# Fitting a nanobody to the loops of a mite glutathione transferase

How do you grip a surface built largely from loops? This site on glutathione transferase from the mite Blomia tropicalis mixes charged side chains and exposed backbone with a scattering of greasy groups. Covering the greasy parts generally pays, but any polar group buried along the way loses its water and needs a new partner.

The target sequence is: MAPLKIGYWDVRGFAEPIRMLLKHLNIEFEETRYGFGNDSEESLPNRDEWLAEKFTLGLEFPNLPYLFDGDFKMTESVAILKRLARANGMIATTEPALSYSEMIEAMIIDIRNRLINVVYAENSGTPEEFEQKLADLRERLETSLGQLEAFFQKHGSQWVAGDKLTYVDFLAYEYLDWYRVFVKSTPIFEKFAKVSDYMKRFEELPSLKEYIARDEHRSASCLSPFARIGHRWAKE

The starting nanobody is: EVQLVESGGGLVQPGRSLTLSCAASGFTLWWAVSGWYRQAPGKQRELVAAINGYSTKYADSVKGRFTISRDNAKNSIYLQMNSLRPEDTALYYCAAVRISDGKQYWGQGTQVTVSS

This is the structural model for those sequences.
Amino acid sequence: MAPLKIGYWDVRGFAEPIRMLLKHLNIEFEETRYGFGNDSEESLPNRDEWLAEKFTLGLEFPNLPYLFDGDFKMTESVAILKRLARANGMIATTEPALSYSEMIEAMIIDIRNRLINVVYAENSGTPEEFEQKLADLRERLETSLGQLEAFFQKHGSQWVAGDKLTYVDFLAYEYLDWYRVFVKSTPIFEKFAKVSDYMKRFEELPSLKEYIARDEHRSASCLSPFARIGHRWAKE
Amino acid sequence: EVQLVESGGGLVQPGRSLTLSCAASGFTLWWAVSGWYRQAPGKQRELVAAINGYSTKYADSVKGRFTISRDNAKNSIYLQMNSLRPEDTALYYCAAVRISDGKQYWGQGTQVTVSS
Repeated sequence: MAPLKIGYWDVRGFAEPIRMLLKHLNIEFEETRYGFGNDSEESLPNRDEWLAEKFTLGLEFPNLPYLFDGDFKMTESVAILKRLARANGMIATTEPALSYSEMIEAMIIDIRNRLINVVYAENSGTPEEFEQKLADLRERLETSLGQLEAFFQKHGSQWVAGDKLTYVDFLAYEYLDWYRVFVKSTPIFEKFAKVSDYMKRFEELPSLKEYIARDEHRSASCLSPFARIGHRWAKE
Repeated sequence: EVQLVESGGGLVQPGRSLTLSCAASGFTLWWAVSGWYRQAPGKQRELVAAINGYSTKYADSVKGRFTISRDNAKNSIYLQMNSLRPEDTALYYCAAVRISDGKQYWGQGTQVTVSS
């Protein structure tokens, strides 16, 4: 059986929950990582590596990330994650865990999309107006973390779906960690003990602890060089 | 329509300084990834310095001597070139990548010549 194949940019991005799920499950996979050209130090960022293959891979909805599973091909990062989760017992199947999983998935995706929309906007006004949008994001995050804190307090659960780690926890960890890494939001997390314990619990998973702690992961960019923040440029 | 216009090139003696300017129209440089390339006679074009809104990057050959900066009010980027050497002689180009379409735009270039 040929190993799974994942394609994505050479950043954490939307593929990181997929990578972490496969690593947690000890599932072999091959990965194509598309560069932005700026890693060669000879050019400004571009999408040429991806565009050279985008329409020749047999994808019905060409985009990154993609998955090849034998002859089966798909895109859409959350759909890919859920396919892999269903196949490997990483999805809730009974109520109320199933409904809580879907509700929190939607909440986490909203949190992610608000950040993405701010940092990729072309005409976001002045630098000062951009900083105000970041402050608004932090304010909205604090409200959402307070709600998540209350959820964990009320249900006493270790993971979103209760006692069992599921795909939603990989989404939640990654996209909340983006706020800590590049939105200056760590002090907000510190206000919420259950949320802080949840983030640490994920980081201490035996399958992922060394991966998350290693210098290569800690220094990795979360987003493309086209984002206003979230991409690590070498500083002189 | 997008235009990048360089200025500030010239003939200078080794050890001296020059400042190159690049003014943009048709988009806002703050919202672009932009920088300076150079091409010496008989050589391939090389990236010299780049600026994102919060970060800068330099080629090893100019590190510590050149500084890229941005003036948002003038929609311009600059290259301060100190301690110039004969090997810095080149045609210098401003370039920018517009985020909305990922397209790279080029200026026409300004010549810098460093000689005794």

All structures and binding effects here are computed, and only experiments could confirm them. Residues are numbered sequentially along each chain, not by an antibody scheme.

In the starting model, the nanobody's first binding loop, CDR1, lays W30 and W31 against the target stretch from E122 to F130. CDR2 gathers around target W233, CDR3 reaches target L44 and F226, and framework residues Y37 and L47 cover target S43 and L44. Each variant adds one mutation to the best design so far.

## CDR3, from target L44 to target E122

Q: What does Q104V do in CDR3?

A: It is predicted to be harmful, so glutamine stays. Q104 rests against target L44, whereas valine finds no lasting partner. A greasier side chain might seem a natural match for leucine, but valine is shorter and probably cannot reach it.

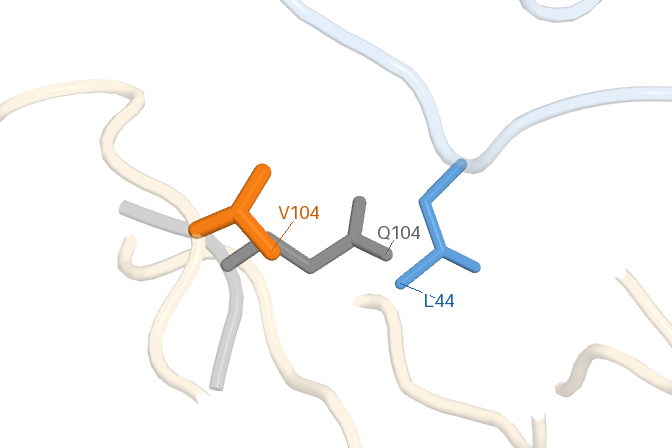
Q104V beside target L44, with the old side chain in gray, the new one in orange and the target in blue. The close-ups each come from a single predicted structure, whose polar contacts are dashed; the discussion ignores those that don't recur across predictions.

Q: How does A95Y, at the base of CDR3, fare?

A: The variant is far less likely to bind, by the model, and is dropped. Alanine only grazes target L44. With tyrosine, the complex has no reliable predicted arrangement, so there are no new contacts to interpret. One possibility is that the ring is too large for this spot.

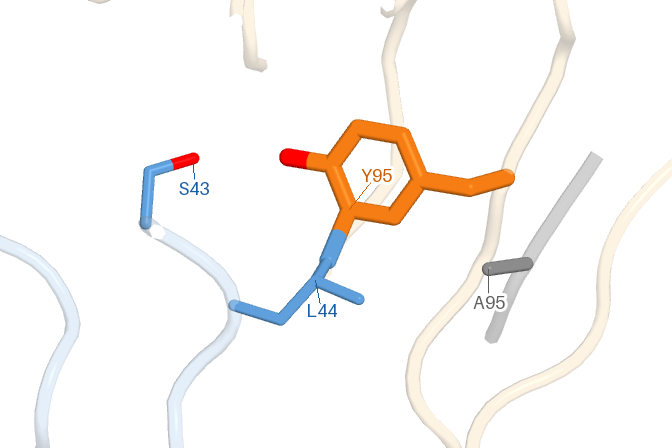
A95Y with target S43 and L44.

Q: What happens when S100A removes a hydroxyl from CDR3?

A: This variant outperforms the starting design in silico and becomes the best design so far. Serine's hydrogen bond to target E122 gives way to alanine packing against the same residue, and binder I99 gains contact with target R228. An exposed hydrogen bond competes with water, so giving it up may cost little while letting the loop settle differently.

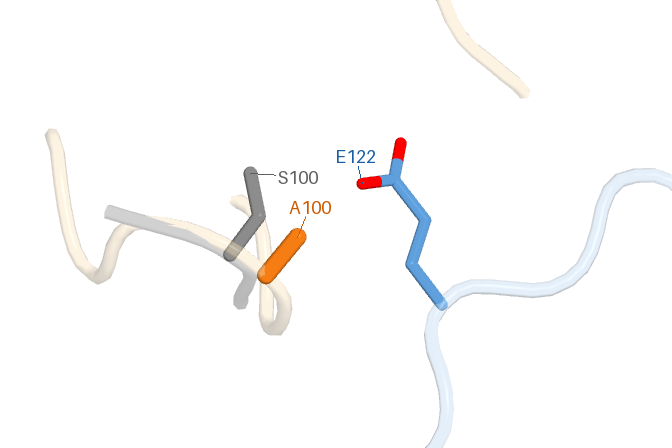
S100A next to target E122.

## CDR1 and CDR2, facing target G125 and W233

Q: What comes of T28N in CDR1?

A: The mutation is computed to be favorable and is carried forward with S100A. Threonine just brushes target N123, while asparagine hydrogen bonds to the backbone of target G125. Its amide extends farther than threonine's hydroxyl, which plausibly brings the exposed loop backbone within range.

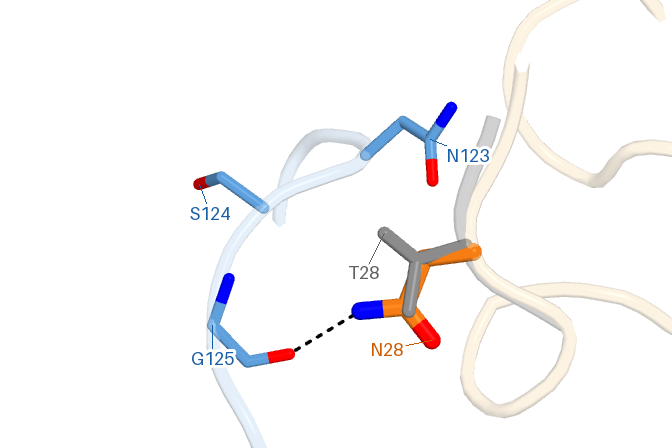
T28N alongside target N123, S124 and G125.

Q: And F27W, a larger ring one position earlier?

A: It underperforms the best design so far in silico and is not kept. Neither ring makes a stable contact with the target. Elsewhere, binder R98 gains a salt bridge to target E122, while binder I99 loses its packing against target R228. The effect appears indirect, and the contacts do not settle its cause.

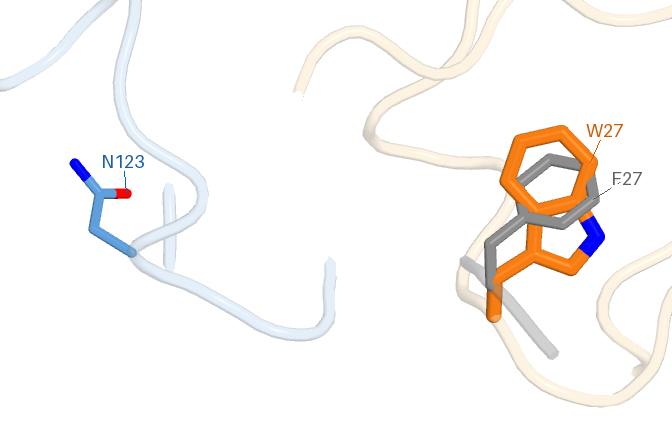
F27W with target N123.

Q: Does removing a CDR2 charge with K57M matter?

A: It is predicted to be harmless but no real help, so lysine remains. Both side chains lie against target W233, and methionine also touches target E41. The tryptophan may simply need a flexible, mostly nonpolar chain beside it, which either residue supplies.

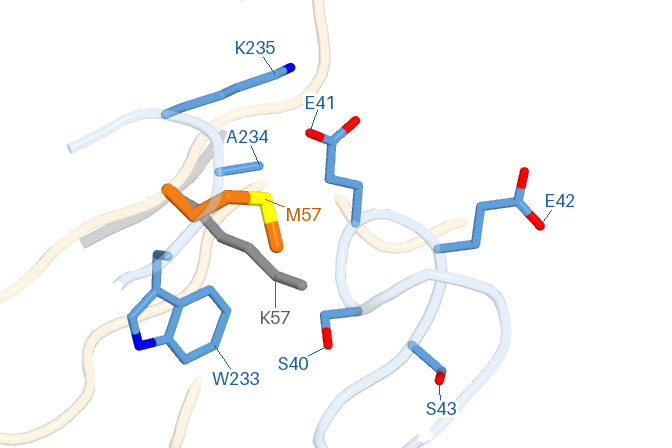
K57M among target S40 to S43 and W233 to K235.

Q: What is the effect of W31T in CDR1?

A: The mutation is computed to be strongly unfavorable and is discarded. In the best design so far, W31 lies against target A121, N123, S124, F130 and R228, and hydrogen bonds to the backbone of target S124 and G125. Threonine merely skims target E122, S124 and R228, and binder N28 loses its bond to target G125.

Binder W30 gains a hydrogen bond to target S124, and binder N52 trades its bond to target R228 for one to the A227 backbone. These shifts apparently cannot make up for the missing ring.

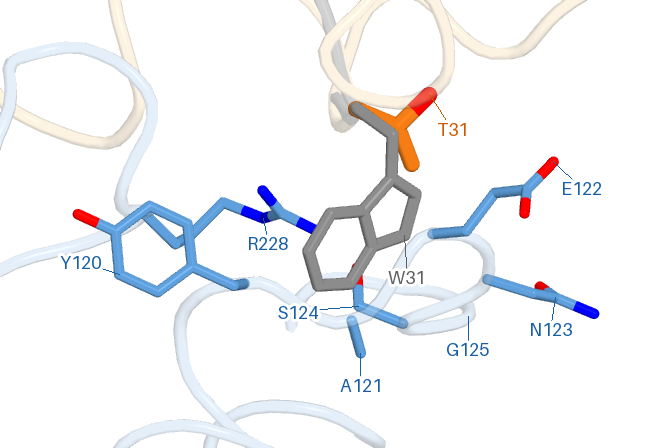
W31T with target Y120 to G125 and R228.

Q: How about W31K, which puts a long, charged chain there?

A: By the model, this variant is less likely to bind, so tryptophan stays. Lysine makes only glancing contact with target A121, S124, G125 and R228. Binder N52 gains a bond to the target A227 backbone and binder Y54 meets target F130, but binder I99 lets go of target R228. A thin, flexible chain seems a poor substitute for a broad, rigid surface.

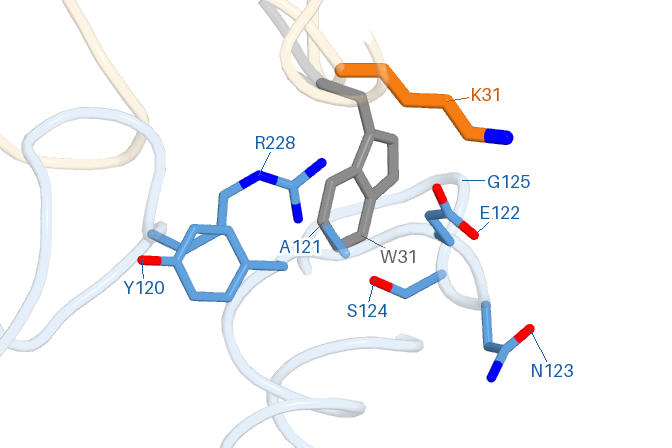
W31K beside target R228 and the stretch from Y120 to G125.

## Around target L44

Q: What does Q104V do now that A100 and N28 are in place?

A: It again underperforms in silico, and glutamine is retained. This time Q104 only brushes target L44, and valine again has no consistent contact. So faint a contact hardly explains the result, and glutamine may also matter to the shape of CDR3.

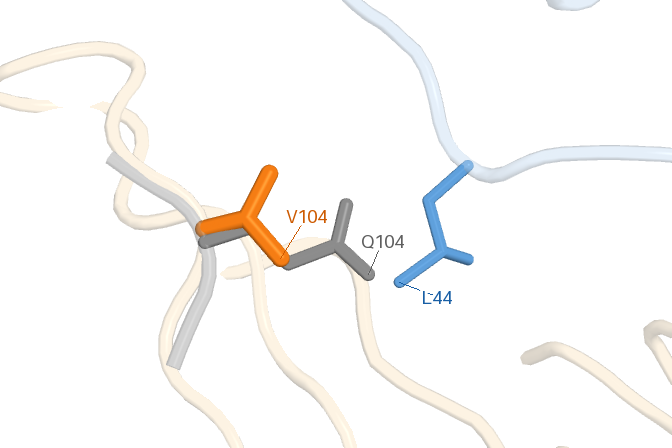
Q104V near target L44.

Q: Where does S34W, at the end of CDR1, lead?

A: It is predicted to be very harmful, so serine stays. Tryptophan touches target L44 as lightly as serine does. Meanwhile, binder N28 loses its bond to target G125, binder W30 leaves target F130, and binder W31 leaves target A121. The added bulk probably pushes CDR1 out of position.

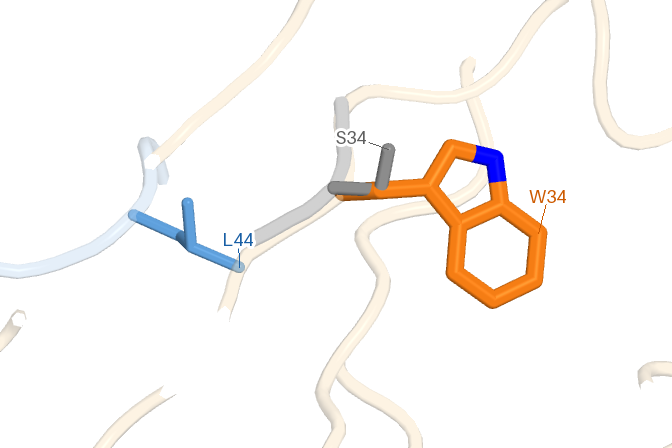
S34W with target L44.

## CDR1, between target E122 and P45

Q: What does the model make of W31R?

A: It finds the variant much less likely to bind, and the mutation is set aside. Arginine packs against target E122 and hydrogen bonds to its backbone, replacing tryptophan's wide spread of contacts. Binder A100 also regains contact with target E122, while binder N52 switches from target R228 to the A227 backbone. A positive charge near glutamate looks attractive, but no salt bridge appears, and the lost packing likely dominates.

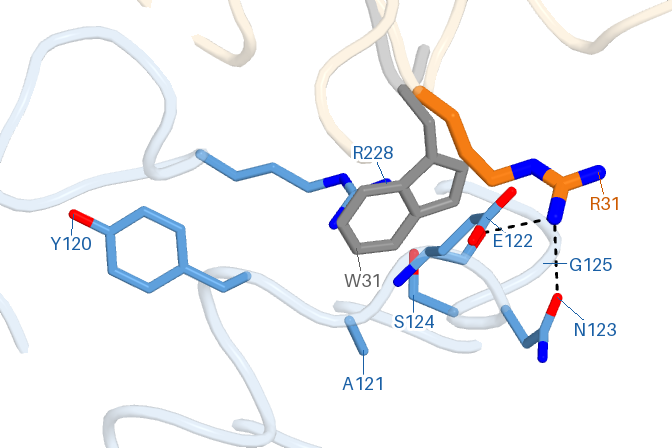
W31R with target Y120 through G125, plus R228.

Q: What changes when V33L adds one carbon to CDR1?

A: The mutation is computed to be unfavorable, and valine is kept. Leucine preserves valine's contacts with target P45 and W233 and adds target P225 and F226. However, binder W31 loses its hydrogen bond to the target S124 backbone. Extra packing here may come at the expense of a neighbor's fit.

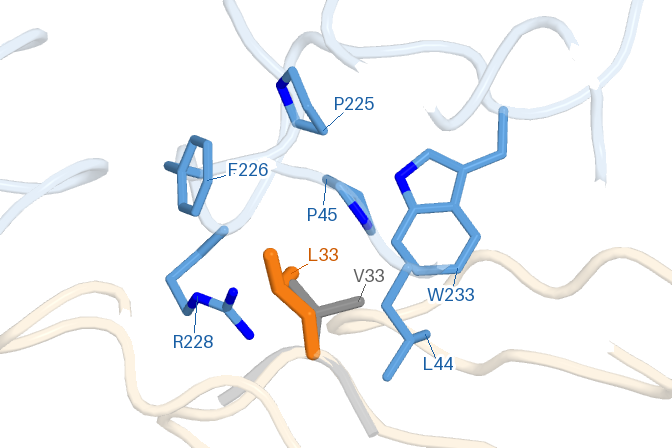
V33L among target L44, P45, P225, F226, R228 and W233.

Q: How does W31Y, one aromatic for another, compare?

A: It underperforms the best design so far in silico, so W31 remains. Tyrosine sits against target A121, E122 and G125 and hydrogen bonds to target S124. It lacks tryptophan's backbone bonds and its packing with target F130 and R228. Together with threonine, lysine and arginine, this suggests that the site favors tryptophan's particular size and shape, beyond aromatic character alone.

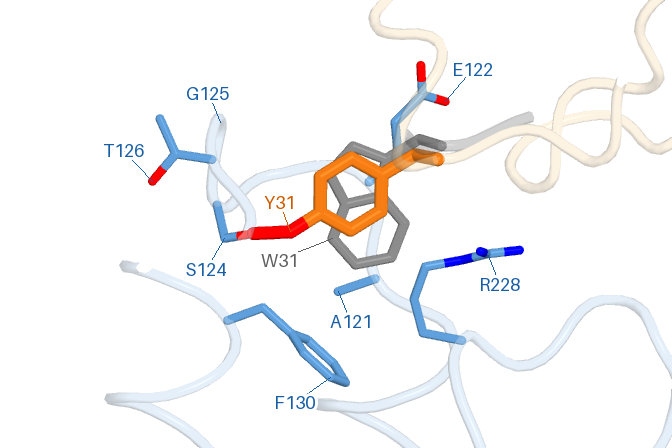
W31Y with target A121, E122, S124, G125, T126, F130 and R228.

## CDR3 and target F226

Q: What about V97I, a slightly longer branch in CDR3?

A: The change is computed to be neutral and is not carried forward. Isoleucine keeps valine's packing with target L44 and F226 and also reaches target P45. This nonpolar patch seems to have room for the extra carbon without rewarding it.

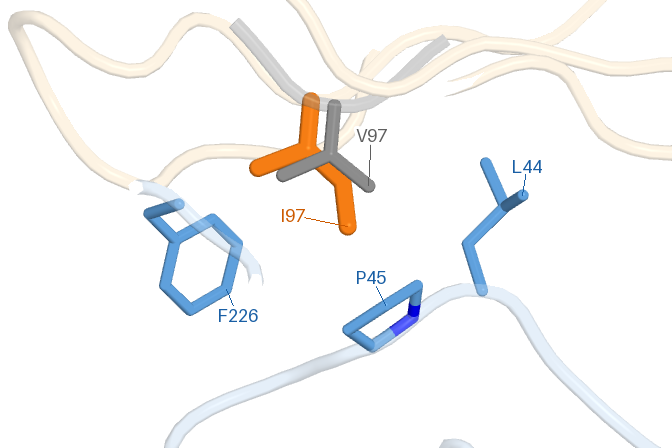
V97I beside target L44, P45 and F226.

Q: What follows when G102F gives a CDR3 glycine an aromatic ring?

A: The mutation is predicted to be helpful and is kept. Glycine has only a passing contact with target R47, whereas phenylalanine packs against target R47 and F226. Aromatic rings pair well with other rings and with arginine's flat, charged end, which may explain the gain.

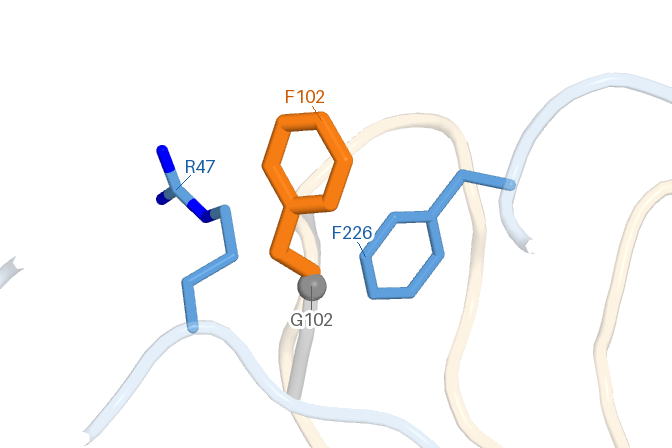
G102F with target R47 and F226.

## The whole interface

The best design overall combines S100A, T28N and G102F. It far outperforms the starting nanobody in silico, and its interface is predicted with confidence.

Its sequence is: EVQLVESGGGLVQPGRSLTLSCAASGFNLWWAVSGWYRQAPGKQRELVAAINGYSTKYADSVKGRFTISRDNAKNSIYLQMNSLRPEDTALYYCAAVRIADFKQYWGQGTQVTVSS

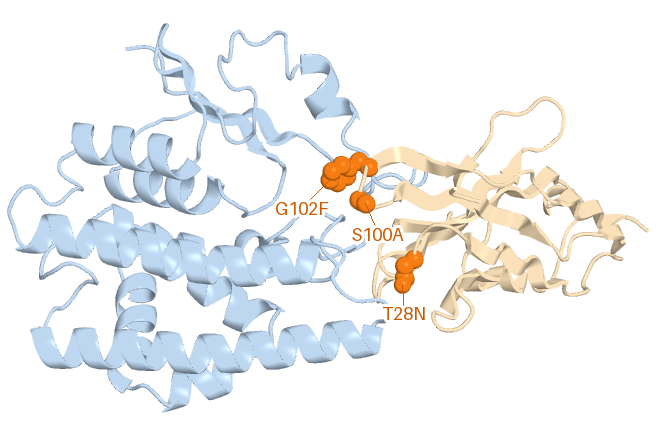
The final complex, with the target in pale blue, the binder in pale orange and the side chains from T28N, S100A and G102F as orange spheres.

So what does this target want? In CDR1, the predictions favor tryptophan at binder position 31, spread along the target loop around S124, and asparagine at 28 to bond with the target G125 backbone. In CDR3, they favor a small alanine at 100 and phenylalanine at 102, facing target R47 and F226.

The nonpolar surface formed by target L44, P45 and W233 is well served in the model by valine at binder position 33, valine or isoleucine at 97, and lysine or methionine at 57. Binder W30, Y37, L47, N52, Y54 and I99 also carry the modelled interface, though no variant tests them.

The predictions argue most strongly against large rings at binder positions 34 and 95 and against replacing W31, especially with threonine or arginine. They also disfavor enlarging F27 or V33 and shortening Q104 to valine. On this target, they favor added bulk only where it reaches a partner and leaves the neighboring contacts intact.